Mutating a minibinder against an Inhibitor I66 domain protein

The target was an Inhibitor I66 domain containing protein from Pleosporineae, and the site on it lay mostly in loops.

Target sequence: MSENMDSLPKPFTIEIDGNPISKIDAVPEGREQAKIGSEPAVFELKNGRLQCDGHILARAMLEDRSLLPKRVYWYPAGTTEQTQDVTASKHGEEYRLHFSNCPLTAKEEGVFAEMLDRDDHSKVVLKMQ

Starting binder, a helical design of 63 residues: NEYEEDLYYYLIYLPYALKELSKIKDREKKIKLAGAFIKKAKEHYINEELIENMIAQMKKAVQ

Predicted complex (target, then binder):
Amino acid sequence: MSENMDSLPKPFTIEIDGNPISKIDAVPEGREQAKIGSEPAVFELKNGRLQCDGHILARAMLEDRSLLPKRVYWYPAGTTEQTQDVTASKHGEEYRLHFSNCPLTAKEEGVFAEMLDRDDHSKVVLKMQ
Amino acid sequence: NEYEEDLYYYLIYLPYALKELSKIKDREKKIKLAGAFIKKAKEHYINEELIENMIAQMKKAVQ
């Protein structure tokens, strides 16, 4: 029924427990952790690249080996080898994002990928534009 | 060695798990979350003594 897609047809915002992932003006020093905030970023997903204004939202290719949640970062446009791809699946009329099989969560305003297979995941909503 | 590496990550993971459990008031949800932490640890840590310790800590935390 649901398929694993590397592209979505329309731009969208992402809310985590009702709080949007906020846009970023510039990505200093190679990357910066994404945050929830008041000015929603508008994303496109194309060929596994989740982008807003060219900046890429992704998990790092190289992560520590702990089982703790993994930070989700903004990377500059054109970053390729330092990031893991993002996919989506459709469940009814809603889309879900997968950061290397992990859903998003937010902790203290920071955006993370949840490593734990828990029943009480954050509610992540894509609002198609 | 593998035990020292397992212990290192276990000493990071266990406090995180206990902190997450402390946020849950509903006992049934606490038990489910504790189970999820134990399952994840079993998938990634080989040392049975660490797993047994974690199970004991999780049982105590969900009381």

One stretch of the target site ran from Asp64 to Pro69 and included the hydrophobic pair Leu67 and Leu68. Another ran from Met115 to Asp119, with Leu116 next to a run of charged residues, and Lys107 contributed from a strand. All structures and outcomes here were computed rather than measured, with each mutation's effect inferred from the predicted interface.

1. In silico, Y9L did not appreciably alter affinity. Tyr9, in the binder's first helix, had rested against target Arg65 and Ser66, whereas leucine found no lasting contact. Binder Tyr8 picked up Ser66, which may have compensated, although other contacts lapsed, including the salt bridge from binder Glu20 to target Arg118. The starting design remained the running best.

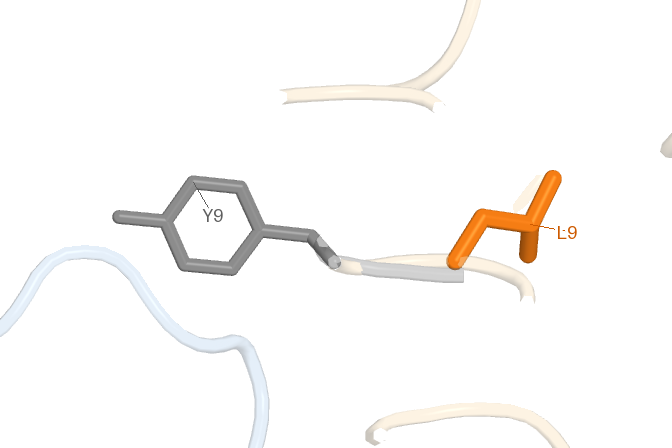
Y9L with the old binder overlaid on the new pose, the old side chain gray and the new one orange; target residues, blue in other close-ups, are too distant to be drawn. Throughout, dashed lines are the polar contacts of just the one model drawn; the text goes by what most predictions agree on, which may be fewer bonds.

2. The Y16E mutant was predicted to associate less readily than the running best. Binder Tyr16, on the first helix, had covered target Leu68 and Pro69, and with glutamate the binder could not be placed reliably. A charged group was probably a poor substitute for a ring on that nonpolar patch, and Tyr16 stayed.

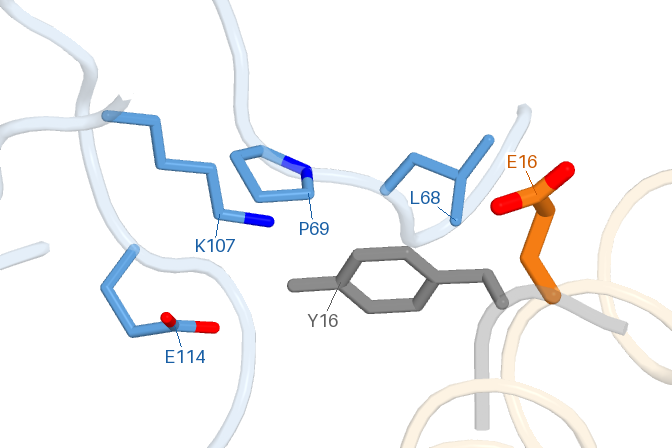
Y16E beside target Leu68, Pro69, Lys107 and Glu114.

3. The I12V mutant showed essentially unchanged binding in the model. Either side chain reached from the first helix to target Leu68, suggesting that isoleucine's extra carbon added little. The mutation was not kept.

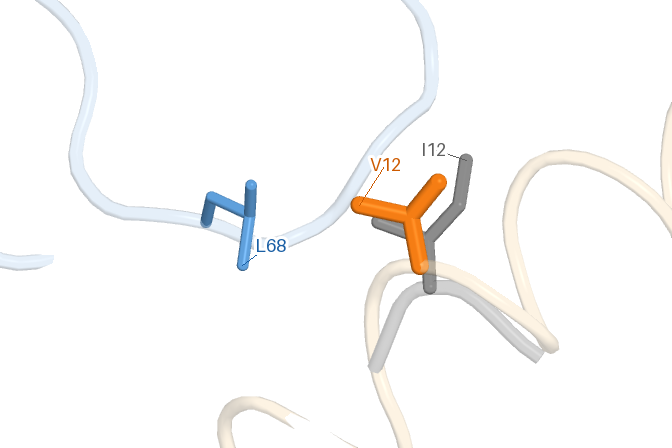
I12V next to target Leu68.

4. E20Q underperformed the running best in the prediction. Binder Glu20, further along the first helix, had formed a salt bridge with target Arg118, and the mutant had no dependable binding mode. Glutamine is similar in size but neutral, which pointed to the charge as the useful feature. Glu20 was retained.

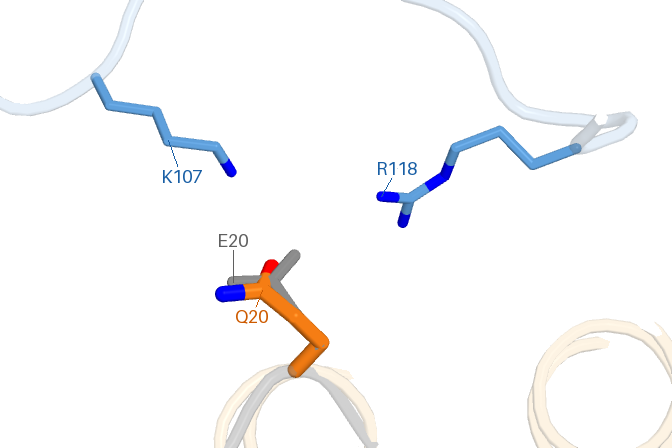
E20Q overlaid on the earlier design's pose, with target Lys107 and Arg118.

5. In the H44N mutant, the modelled interaction was strengthened. Histidine and asparagine both lay against target Leu67 from the binder's second helix, so the contacts did not explain the gain. The smaller amide may simply have fitted more easily beside the loop. This mutant became the running best.

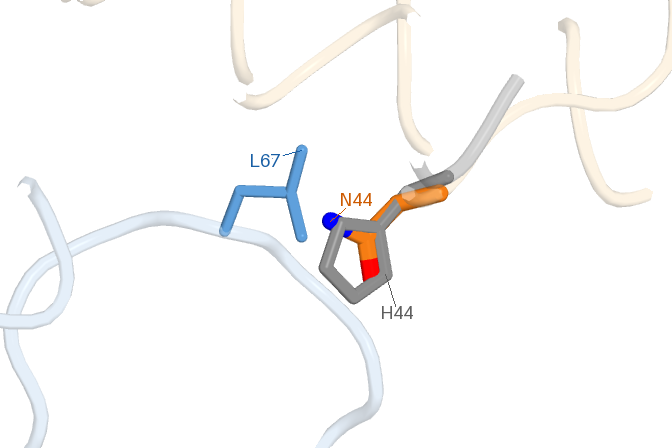
H44N next to target Leu67.

6. The model suggested that Y9W left affinity lower than before. With Asn44 in place, binder Tyr9 had touched target Arg65 and Ser66 and hydrogen-bonded to the Arg65 backbone. Tryptophan extended the contact to target Asp64 but lost that bond, and the added surface apparently did not make up for it. It was dropped.

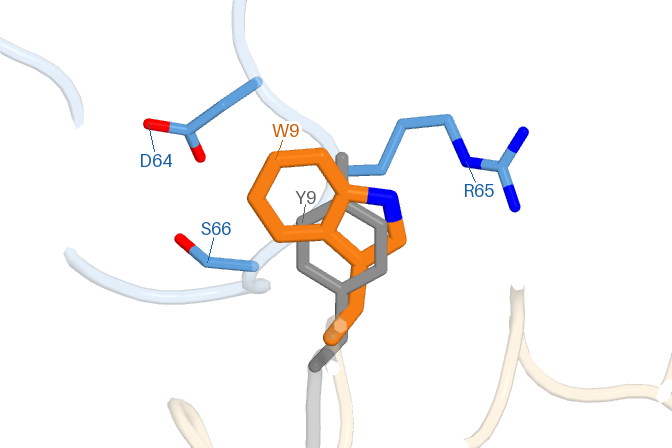
Y9W with target Asp64, Arg65 and Ser66.

7. In silico, E20Q sharply lowered affinity when repeated on the H44N background. Here binder Glu20 had paired with target Lys107 as well as Arg118, and glutamine again left the binder's placement uncertain. The acid's wider role may explain the heavier penalty. Glu20 stayed.

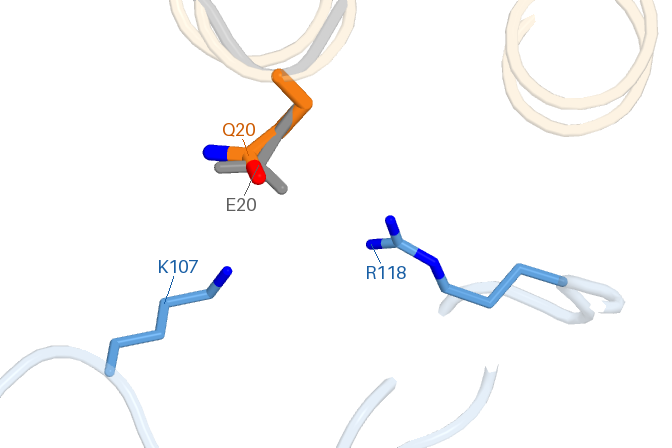
E20Q superimposed on the earlier design's pose, near target Lys107 and Arg118.

8. The Y13W mutant was expected to bind less readily than the running best. Binder Tyr13, in the first helix, had leaned on target Leu67, and tryptophan reached Ser66 too. Binder Asn44 and Tyr45 gained hydrogen bonds to target Arg65, while binder Ala36 lost touch with target Leu116. The bulkier ring may have favored one loop at the other's expense, and it was not kept.

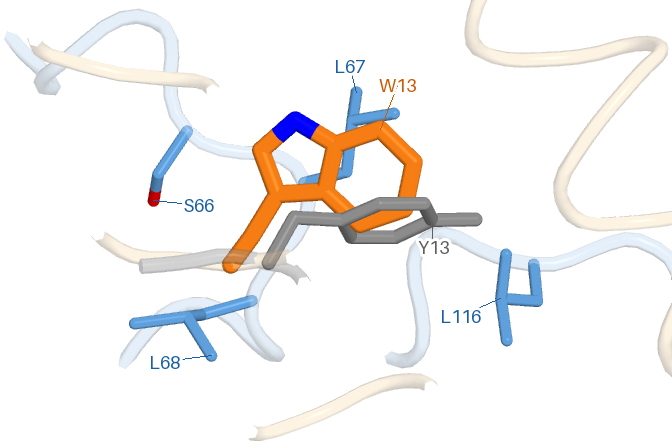
Y13W among target Ser66, Leu67, Leu68 and Leu116.

9. The Y9D mutant showed better predicted binding. Aspartate gave up tyrosine's contacts with target Arg65, stayed against Ser66 and hydrogen-bonded to the Leu67 backbone. Taken with the leucine and tryptophan results, this suggested that a short polar group able to meet the loop backbone was worth more here than bulk. Y9D joined H44N in the running best.

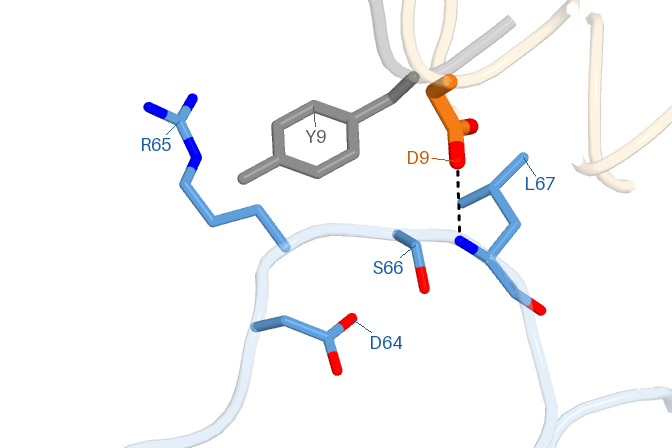
Y9D with target Asp64, Arg65, Ser66 and Leu67.

10. Y13E fell short of the running best in the model. Glutamate kept tyrosine's contact with target Leu67, added Ser66 and bonded to the Leu67 backbone. However, binder Asp9 lost its own hold on those residues, and binder Tyr16 lost a hydrogen bond to target Lys107. The acids at 9 and 13, a helical turn apart, may have competed for the same spot. The mutation was discarded.

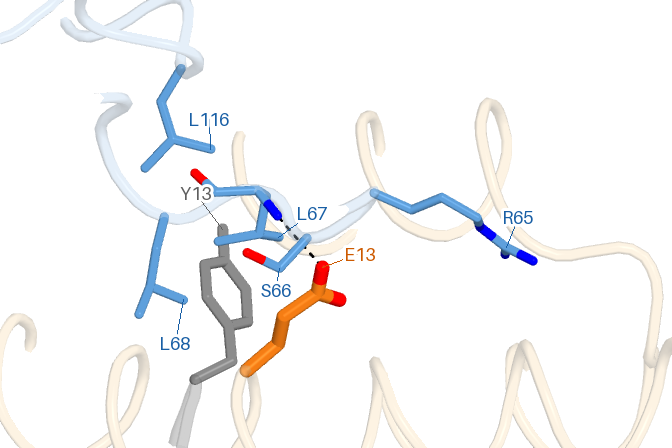
Y13E among target Arg65, Ser66, Leu67, Leu68 and Leu116.

11. In the E20G mutant, the computed interaction was greatly weakened. Glycine removed the acid that had bridged target Lys107 and Arg118, and no convincing complex emerged. As with glutamine, lost charge was the likely cause, perhaps compounded by glycine's tendency to loosen helices. Glu20 was again retained.

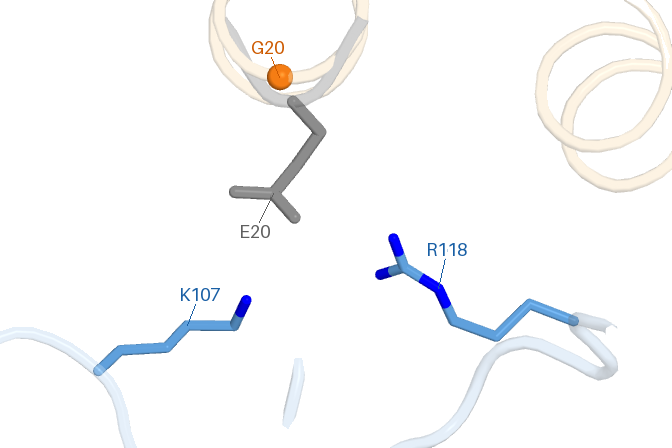
E20G overlaid on the earlier design's pose, with target Lys107 and Arg118.

12. The model suggested that K19R left affinity about where it was. Binder Lys19, on the first helix, had only grazed target Glu108, and arginine made no consistent contact. The position appeared peripheral, and the running best did not change.

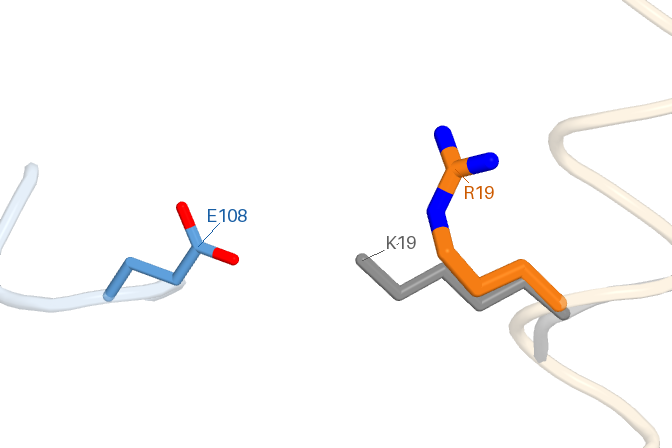
K19R near target Glu108.

13. In silico, F37W lowered affinity by a large margin. Binder Phe37, in the second helix, had sat against target Leu116, whereas the mutant could not be positioned with confidence. Both rings suit a hydrophobic partner, so the indole's size or shape was the probable trouble. Phe37 stayed.

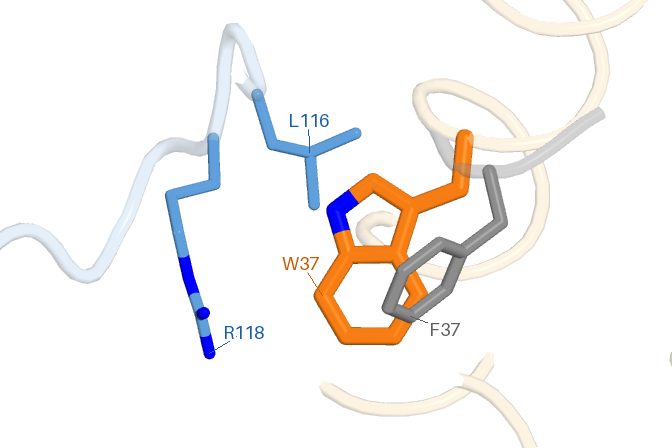
F37W superimposed on the earlier design's pose, with target Leu116 and Arg118.

14. The A36L mutant was predicted to associate far less readily than the running best. Binder Ala36, also on the second helix, had nestled against target Leu116, and leucine left no trustworthy arrangement of the complex. A gap that a methyl group could span probably had little room for more. Alanine was kept.

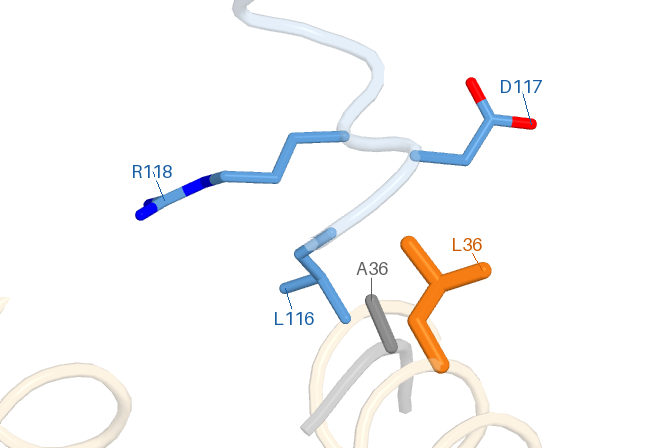
A36L beside target Leu116, Asp117 and Arg118.

15. The Y13S mutant showed far better modelled binding. Serine still touched target Leu67 and added a hydrogen bond to its backbone. Binder Asp9 switched its own bond from the Leu67 backbone to that of Arg65, coming near the like-charged target Asp64, and binder Asp6 gained a salt bridge with Arg65. Binder Tyr16 lost contact with target Lys107. Glutamate at 13 had also bonded to Leu67, so serine's advantage plausibly lay in doing so without bulk or charge. Y13S was carried forward.

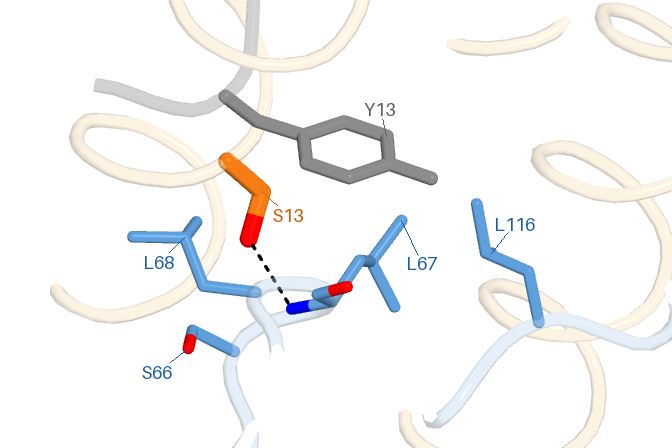
Y13S among target Ser66, Leu67, Leu68 and Leu116.

16. A36E underperformed the new running best in the prediction. Binder Ala36 had by then only brushed target Leu116 and Asp117. Glutamate pressed against Asp117 and bonded to its backbone, but brought negative charges together. The salt bridge from binder Lys39 to Asp117 disappeared, as did the contacts of binder Lys40 with target Met115 and binder Tyr45 with target Leu67. Crowding, as with leucine, seemed likely, here joined by repulsion. Ala36 remained.

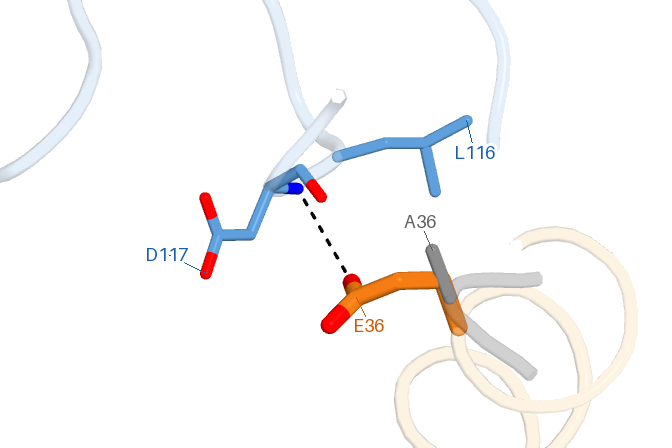
A36E beside target Leu116 and Asp117.

The best design overall carried Y9D, Y13S and H44N. It was predicted to bind far better than the start, and its interface was modelled with confidence.

Final binder: NEYEEDLYDYLISLPYALKELSKIKDREKKIKLAGAFIKKAKENYINEELIENMIAQMKKAVQ

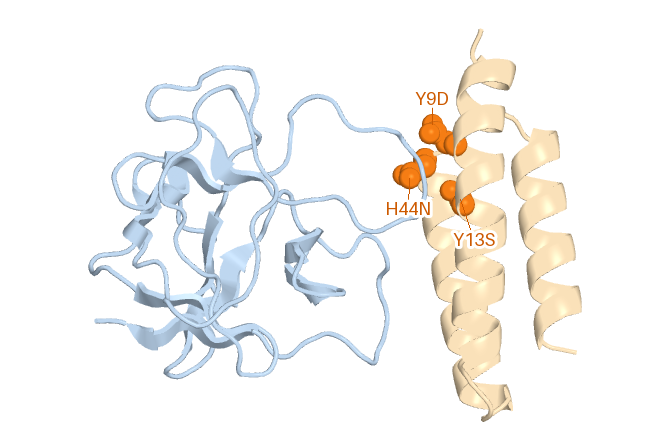
The whole final complex, with the target pale blue, the binder pale orange and the side chains that differ from the start as orange spheres.

Along the target's Arg65 to Leu67 stretch, the predictions favored short polar binder residues able to hydrogen-bond with the loop: Asp9, Ser13 and Asn44, with Asp6 pairing with Arg65. They also favored keeping hydrophobic cover, with binder Tyr16 over target Leu68 and Pro69 and binder Phe37 against target Leu67 and Leu116, plus a small alanine at 36 and an acid at 20 facing target Arg118. Binder Lys32 and Lys39 paired with target Asp119 and Asp117 in the final model, and binder Leu33, Lys40 and Tyr45 added packing, though none of these was varied.

The predictions argued against tryptophan at binder positions 9, 13 and 37, glutamate at 13 and 16, larger side chains at 36, and removing the charge at 20.